Substitutions in a nanobody designed against the transcriptional regulator CmtR

The target was the HTH-type transcriptional regulator CmtR from Actinomycetes.

Target sequence: MLTCETRESALARLGRALADPSRCRILVALLDGVCYPGQLASHLGLTRSNVSNHLSCLRACGLVIATYEGRQVRYALADSHLTRALGELVQVVLAVDTDQPCPAEQAPLAGAVEMTGNRTGNR

Starting nanobody (VHH), numbered sequentially along the chain: DVQLVESGGGLVQPGGSLRLSCAASGFTIKDYTMSWFRQAPGKEREFIGAITQLLGLTYYADSEKGRFTISRDNSKNTLYLQMNSLRPEDTAVYYCAAKRYLKSIYDEDYDYWGQGTLVTVSS

Co-folded model of the target and the binder:
């Protein structure tokens, strides 16, 4: 019998990828059809190396695929179900007070900045 | 009941300017990635530019060389293409297109297309 990743384990891996605000911004841009790392960096205000590191992580997690086009690399979400799920997730309106910090937003992450509240002064 | 209707095409001299409109009905353009494509006689349809759904950012094909500007007016539910410094090689039928959650803004994988408006650039 071959060992497979459980659905619960796959969901947990997706959740860890989504817990980073910069990776979320990259995923949203991929939903918009923005597929080149230079465009991601320029339009999101991230460095090329930061974008490359996040894309590498997303690729290693199986969430994106890379297609080589000569000197450029084109990125896309790896699965149409993932695209539909993320598309629905970005539509969700949570009935919460956004001024109230989430416990995960209070935890110091190495070099991370939570997206809620439009923070300045990141790396 | 979704419809895209391009207008504003016509005959223009080299070096001239033209503004194309794409009136949308049956959906709100703010919620869609909106793009312009063109097809010259005997050629494949090519990407001109897009304004994206989630981030609202603009992207352009290198071929237009900074001469074209995409904009939208959400109150009129209309997409625009401002074309300046027109050349005979810009002669084509111009199409607008719309889709939510794209794999790539550059591919012709759009759900809705207008019927096109002809632009002819000649002396």
């Amino acid at each position: 019998m071959l060992t497979c990743e459980t659905r619960e384990s796959a969901l947990a891996r997706l959740g860890r990828a989504l817990a980073d605000p910069s990776r979320c911004r990259i995923l949203v841009a991929l939903l918009d059809g923005v597929c080149y790392p230079g465009q991601l960096a320029s339009h999101l205000g991230l460095t090329r190396s930061n974008v490359s590191n996040h894309l590498s992580c997303l690729r290693a997690c199986g969430l994106v695929i890379a297609t080589y086009e000569g000197r450029q690399v084109r990125y896309a979400l790896a699965d149409s179900h993932l695209t539909r799920a993320l598309g629905e997730l970005v539509q969700v309106v949570l009935a919460v007070d956004t001024d109230q910090p989430c416990p995960a937003e209070q935890a110091p992450l190495a070099g991370a900045v939570e997206m809620t509240g439009n923070r300045t002064g990141n790396r | 009941d979704v419809q895209l209707v391009e207008s504003g095409g016509g005959l223009v001299q080299p070096g001239g300017s033209l503004r194309l409109s794409c009136a949308a009905s049956g959906f709100t353009i703010k919620d869609y990635t909106m793009s312009w494509f063109r097809q010259a006689p005997g050629k494949e349809r090519e990407f001109i530019g897009a304004i994206t759904q989630l981030l609202g950012l603009t992207y352009y094909a290198d071929s237009e060389k900074g001469r074209f500007t995409i904009s939208r007016d959400n109150s009129k539910n209309t997409l625009y293409l401002q074309m300046n410094s027109l050349r005979p090689e810009d002669t084509a039928v111009y199409y607008c297109a719309a889709k939510r959650y794209l794999k790539s803004i550059y591919d012709e994988d759009y759900d809705y297309w207008g019927q096109g408006t002809l632009v002819t650039v000649s002396s």

Nothing was measured in the laboratory; all structures and all effects on binding were computed predictions.

The first substitution, I105N, was made in CDR3, where the binder's Ile105 lay against Gly33 of the target and shared a main-chain hydrogen bond with it. The variant was predicted to bind far worse than the starting design and was dropped. It could not be placed on the target with confidence, so any explanation was tentative, but a polar amide may have been a poor replacement for a hydrophobic side chain covering the glycine.

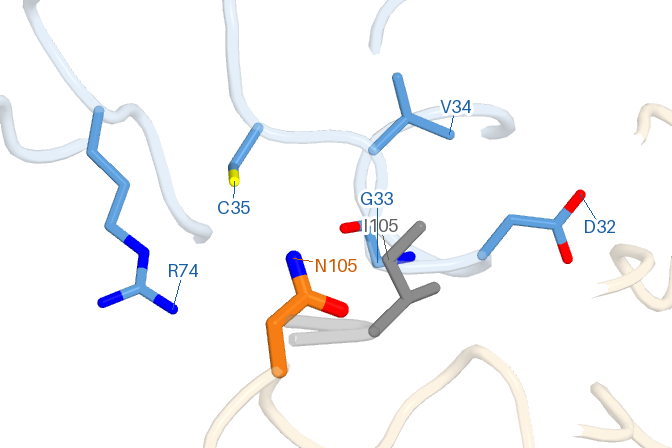
I105N laid onto the earlier design's pose, with the old side chain in gray, the new one in orange and target residues Asp32, Gly33, Val34, Cys35 and Arg74 in blue. In every panel, a dashed line is a polar contact in that particular model; a bond that most other predictions lack is treated as absent in the text.

T33E changed Thr33 of CDR1, which only grazed the target's Asp32. With this substitution, the binder was expected to bind much less tightly, and the starting design remained the baseline. No reliable pose emerged. A longer, negatively charged side chain could plausibly have been repelled by the aspartate.

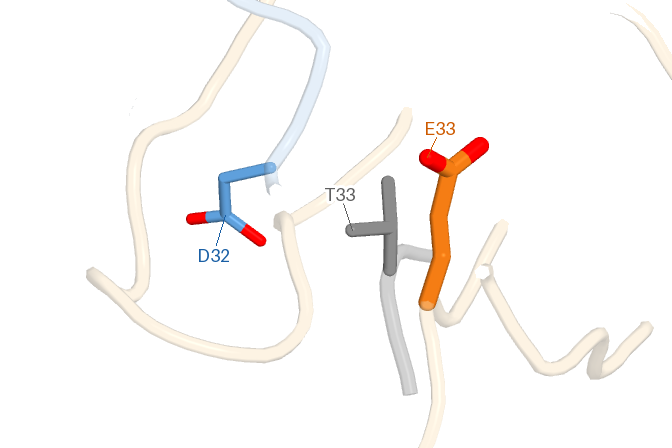
Close-up of T33E with target residue Asp32.

L57T replaced Leu57 of CDR2, which rested against the target's His43. The prediction counted it a loss for binding, and it was not retained. The modelled placement was too uncertain to assign new contacts, although the shorter, more polar threonine may have covered the histidine ring less well.

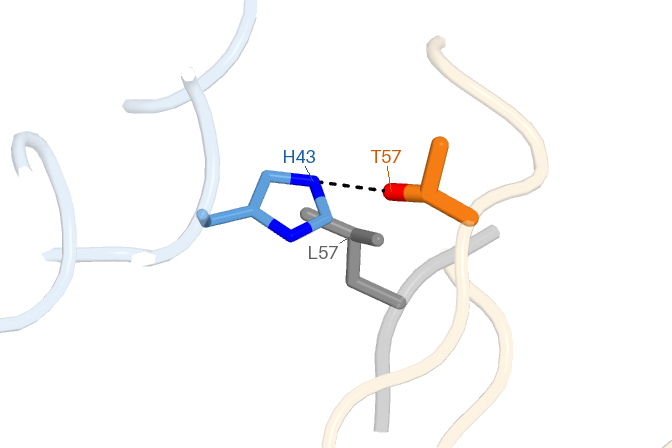
Close-up of L57T with target residue His43.

Q53L altered Gln53 of CDR2, whose backbone formed a hydrogen bond to the target's Asp32. Judged against the baseline, it conferred improved predicted binding and was carried forward. Leu53 made the same backbone bond and added no contact, so the contacts did not explain the gain. They did suggest that the glutamine amide was dispensable.

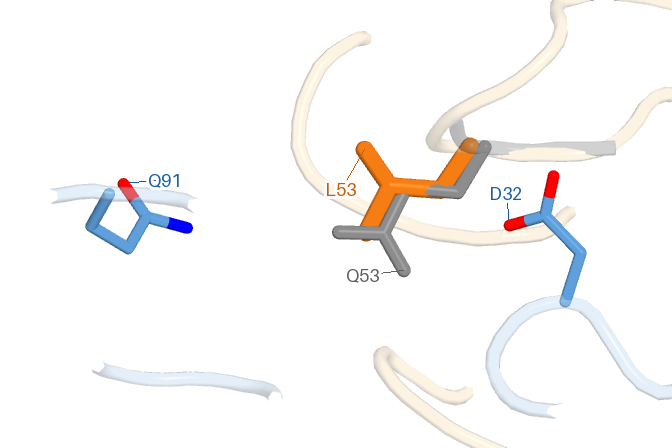
Close-up of Q53L with target residues Asp32 and Gln91.

L54I was made at the neighboring Leu54, which nestled among the target's Val28, Leu31, Asp32 and Val90 and bonded to Asp32 through its backbone. According to the prediction, the variant probably bound less strongly, and leucine was kept. Ile54 preserved these interactions except for the contact with Val90. Because the two residues are isomers, shape was the likely cause: a side chain branched nearer the backbone may have filled the far end of this hydrophobic patch less well.

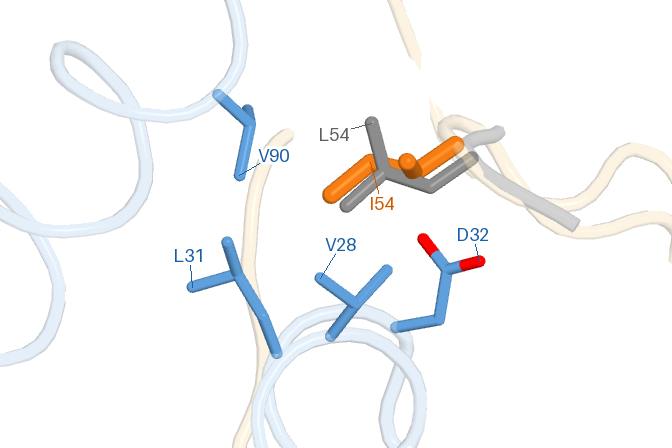
Close-up of L54I with target residues Val28, Leu31, Asp32 and Val90.

Y101T replaced Tyr101 of CDR3, which lay against the target's Leu31 and Gly87 and formed hydrogen bonds to Gln91 and the Gly87 backbone. The variant was computed to bind far worse and was discarded. Thr101 found no stable contact, and the binder shifted. Its Leu102 and Tyr106 now touched the target's Thr83 and Val34, respectively, but Leu53 and Leu54 lost their backbone bonds to target Asp32, and Leu54 left target Val28. The long aromatic side chain had probably helped to hold the orientation on which CDR2 depended.

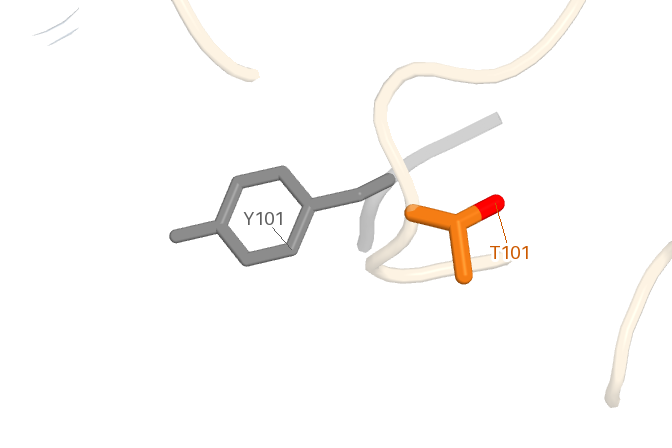
Y101T with the old binder laid onto the new pose and no target residue near enough to be drawn.

Y59V changed Tyr59 of CDR2, which contacted the target's Val34, Gln39 and His43. With Y59V, the binder was expected to bind more tightly, and the substitution joined Q53L in the baseline. Val59 touched only His43, and the binder's Leu102 lost its main-chain bond with target Leu31. In exchange, target Gln39 gained a hydrogen bond from the backbone of binder Tyr60 and packing from binder Tyr106, while binder Ser104 bonded to target Arg74. Removing the bulky ring may have let the surrounding residues settle around Gln39.

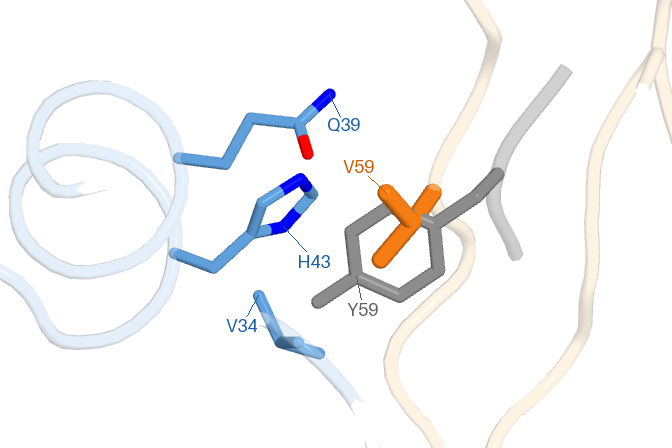
Close-up of Y59V with target residues Val34, Gln39 and His43.

I105N was then applied to this baseline, in which Ile105 still covered the target's Gly33 and paired with its backbone. The prediction marked it as a large loss for binding, and it was rejected. In a shifted pose, Asn105 instead bonded to the backbone of target Leu30 and, through its own backbone, to target Arg74. The binder's Ser104 lost its bond to that arginine, and Tyr106 moved from the target's Cys35 and Tyr36 to Ile65 and Ala76. Isoleucine thus appeared to help keep CDR3 in register.

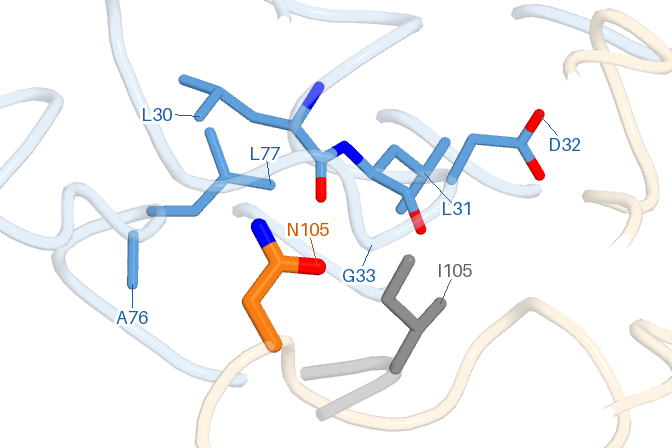
I105N with the old binder laid onto the new pose, showing target residues Leu30 to Gly33, Ala76 and Leu77.

T52D replaced Thr52 of CDR2, which both touched the target's Asp32 and formed a hydrogen bond to it. Relative to the baseline, it conferred greatly diminished predicted binding and was not adopted. No dependable pose was obtained. Exchanging a hydroxyl for a carboxylate would be expected to remove a hydrogen-bond donor and bring like charges together.

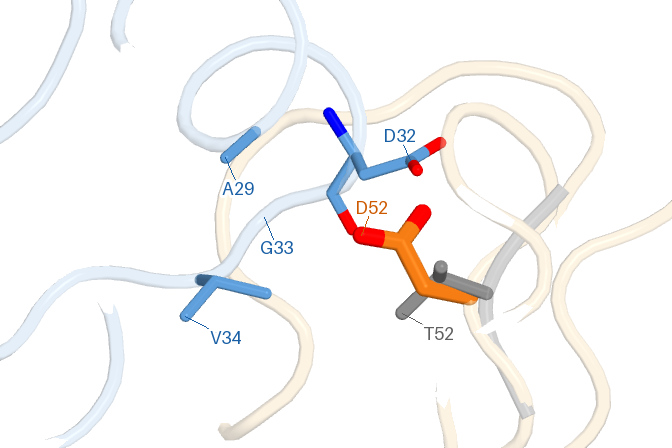
T52D laid onto the earlier design's pose, with target residues Ala29, Asp32, Gly33 and Val34.

L102G removed the side chain of Leu102 in CDR3, a residue that only brushed the target from Leu30 to Gly33. As modelled, the variant probably bound more strongly, and it became the baseline, retaining Q53L and Y59V. Gly102 restored the main-chain hydrogen bond with target Leu31, although the binder's Tyr101 lost its bond to target Gln91. The small size and flexibility of glycine may have allowed the two backbones to meet more easily.

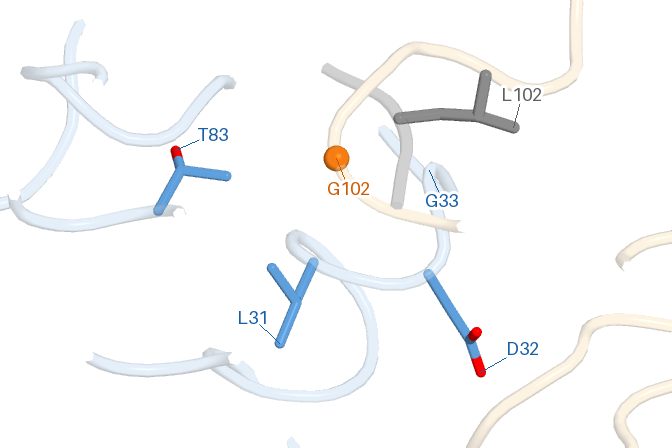
Close-up of L102G with target residues Leu31, Asp32, Gly33 and Thr83.

L55W altered Leu55 of CDR2, which sat on the target's Val28 and Ala29 and made a backbone hydrogen bond to Asp32. The variant was predicted to bind worse and was dropped. Trp55 kept those interactions and added a bond to the backbone of target Arg25, and the bond from binder Tyr101 to target Gln91 returned. The contacts therefore did not account for the loss, though the large indole may have fitted the helix surface less comfortably.

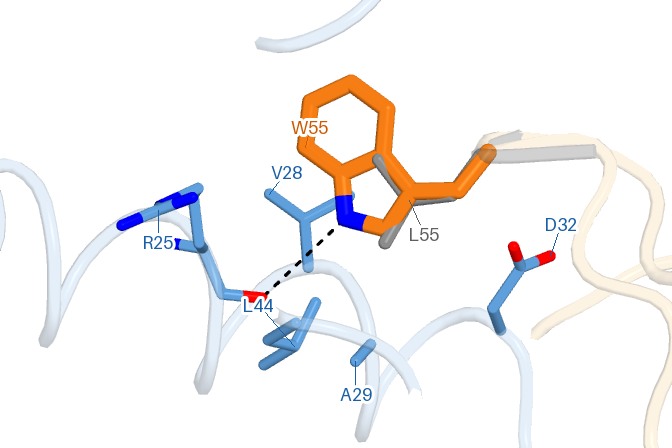
Close-up of L55W with target residues Arg25, Val28, Ala29, Asp32 and Leu44.

L54D changed the binder's Leu54, which still contacted Val28, Leu31, Asp32 and Val90 of the target. With aspartate there, the binder was expected to bind far less tightly, and the baseline stood. Asp54 kept its backbone bond but lost Leu31 and Val90, and its charge lay close to that of Asp32. The binder also lost the hydrogen bonds from Thr52 and Leu53 to target Asp32 and from Gly102 to target Leu31. Repulsion probably compounded the kind of packing defect seen with isoleucine.

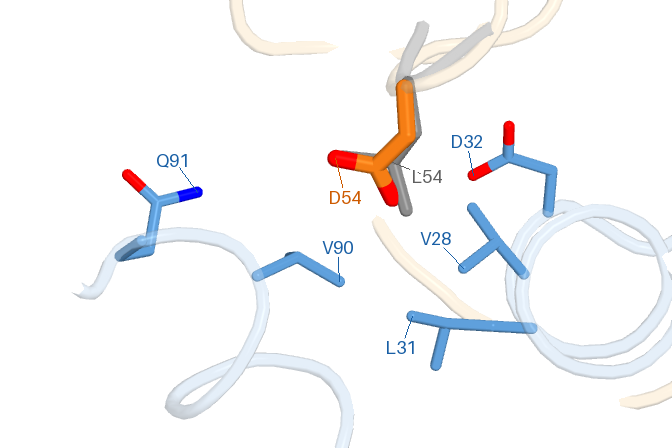
Close-up of L54D with target residues Val28, Leu31, Asp32, Val90 and Gln91.

Y106R replaced Tyr106 of CDR3, which spread across the target's Val34, Cys35, Tyr36 and Gln39 and formed a hydrogen bond to Gln39. The computed outcome was a loss for binding, so tyrosine was retained. Arg106 touched only Tyr36, suggesting that a flexible, charged chain could not reproduce the broad coverage of the phenol ring.

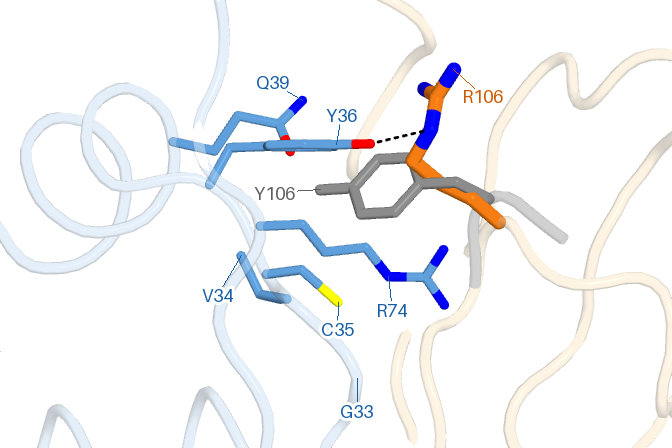
Close-up of Y106R with target residues Gly33 to Tyr36, Gln39 and Arg74.

D107E lengthened Asp107 of CDR3, which formed a salt bridge with the target's Arg74. Judged against the baseline, it conferred diminished predicted binding and was set aside. Glu107 kept the salt bridge, leaving the result unexplained by contacts. The additional methylene may have made the same pairing more costly to hold in place.

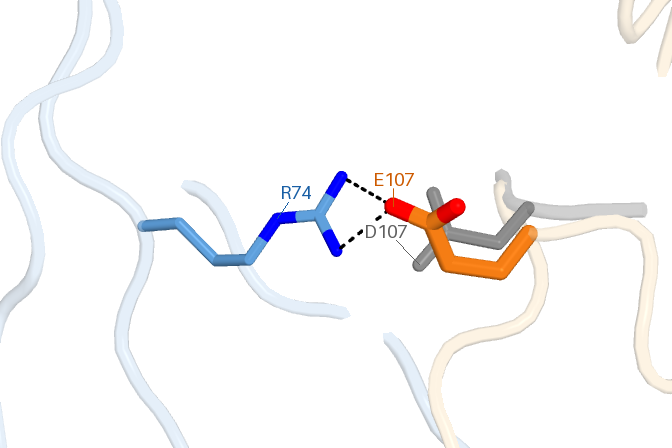
Close-up of D107E with target residue Arg74.

G56R added a side chain at Gly56 of CDR2, which had only marginal contact with the target's Asp32. By prediction, the variant probably bound about as strongly as the baseline, which was left unchanged. Arg56 likewise only skimmed the aspartate, so the positive charge was apparently not positioned to form a useful pair.

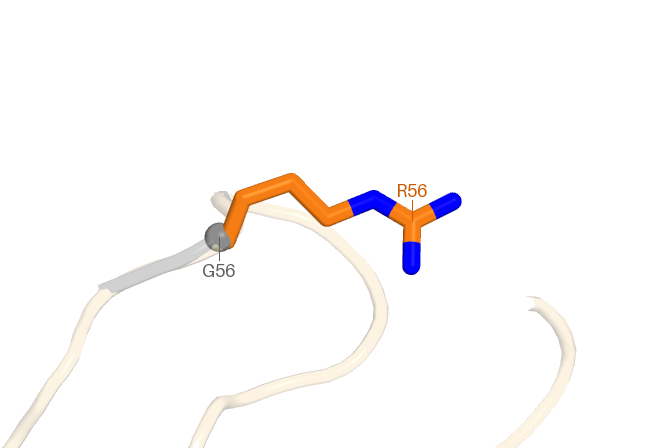
Close-up of G56R, with no target residue near enough to be drawn.

S104Y replaced Ser104 of CDR3, a hydrogen-bond partner of the target's Arg74. The variant was modelled as binding far worse and was discarded. Tyr104 lay against target Gly33 instead, and the pose shifted. Although binder Tyr101 regained its bond to target Gln91, the binder's Val59 left target His43, and its Tyr60 and Ile105 lost their backbone bonds to target Gln39 and Gly33, respectively. The ring probably could not be accommodated without displacing the binder.

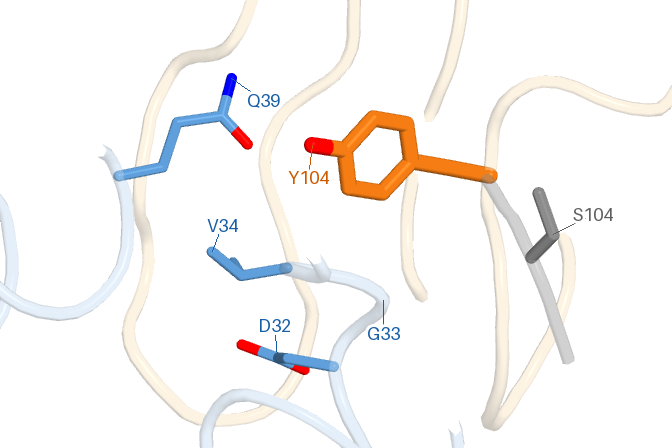
S104Y with the old binder laid onto the new pose, showing target residues Asp32, Gly33, Val34 and Gln39.

I105N was also made in the baseline containing Gly102, where Ile105 retained its packing and main-chain bond with the target's Gly33. With I105N, the binder was expected to bind much less tightly, and isoleucine was kept. Asn105 preserved both interactions and added hydrogen bonds to the backbones of target Asp32 and Gly33. Binder Thr58 gained a backbone bond to target His43, whereas Tyr106 lost its packing against target Val34 and Gln39. Across the three backgrounds, a plausible reading was that polar bonds could not repay the loss of a hydrophobic residue that helped to organize CDR3.

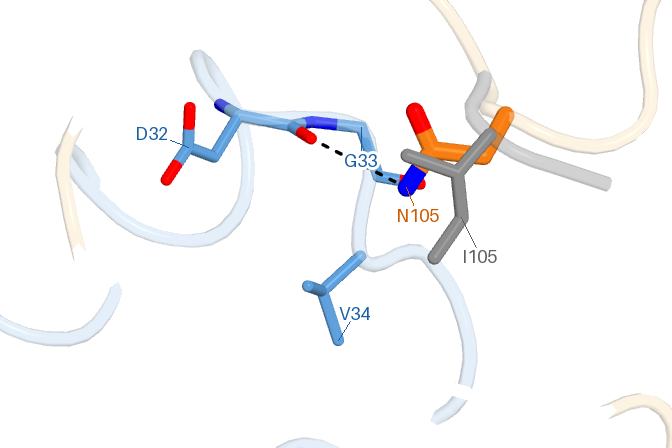
Close-up of I105N with target residues Asp32, Gly33 and Val34.

The best design overall carried Q53L, Y59V and L102G. It was predicted to bind far better than the starting nanobody, and its interface was modelled with confidence.

Final sequence: DVQLVESGGGLVQPGGSLRLSCAASGFTIKDYTMSWFRQAPGKEREFIGAITLLLGLTVYADSEKGRFTISRDNSKNTLYLQMNSLRPEDTAVYYCAAKRYGKSIYDEDYDYWGQGTLVTVSS

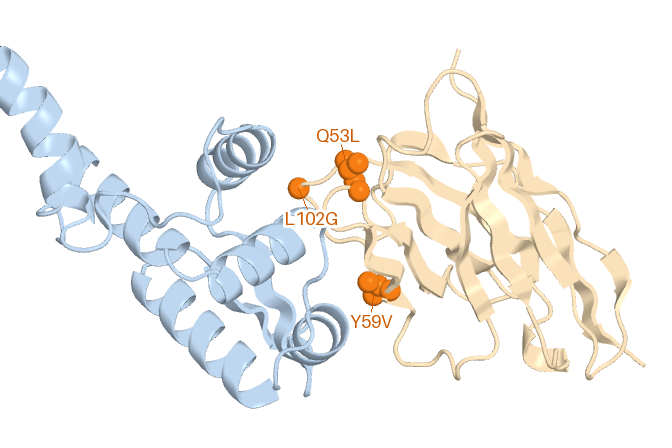
The whole final complex, with the target in pale blue, the binder in pale orange and the side chains that differ from the start as orange spheres.

Taken together, the predictions favored a binder that surrounded the target's Asp32 with neutral hydrogen-bond partners, supplied by Thr52 and the backbone of residues 53 to 55. Leucine was preferred at binder position 53, at 54 against target Val28, Leu31 and Val90, at 55 against target Val28 and Ala29, and at 57 against target His43. Valine was favored over tyrosine at 59, and in the final model the framework residues Tyr60 and Asp62 both bonded to target Gln39. In CDR3, the predictions favored tyrosines at 101 and 106 for broad packing, glycine at 102 and hydrophobic isoleucine at 105 for backbone pairing with target Leu31 and Gly33, and the short side chains of Ser104 and Asp107 toward target Arg74.

The predictions disfavored acidic residues at binder positions 33, 52 and 54 near the target's Asp32, polar replacements at 57 and 105, bulky rings at 55 and 104, and loss of the aromatic side chain at 101 or 106. Even the conservative changes at 54 and 107 weakened predicted binding. Additional hydrogen bonds did not ensure a gain, whereas smaller residues at 59 and 102 were favored, each accompanied by a backbone hydrogen bond to the target that the preceding baseline had lacked.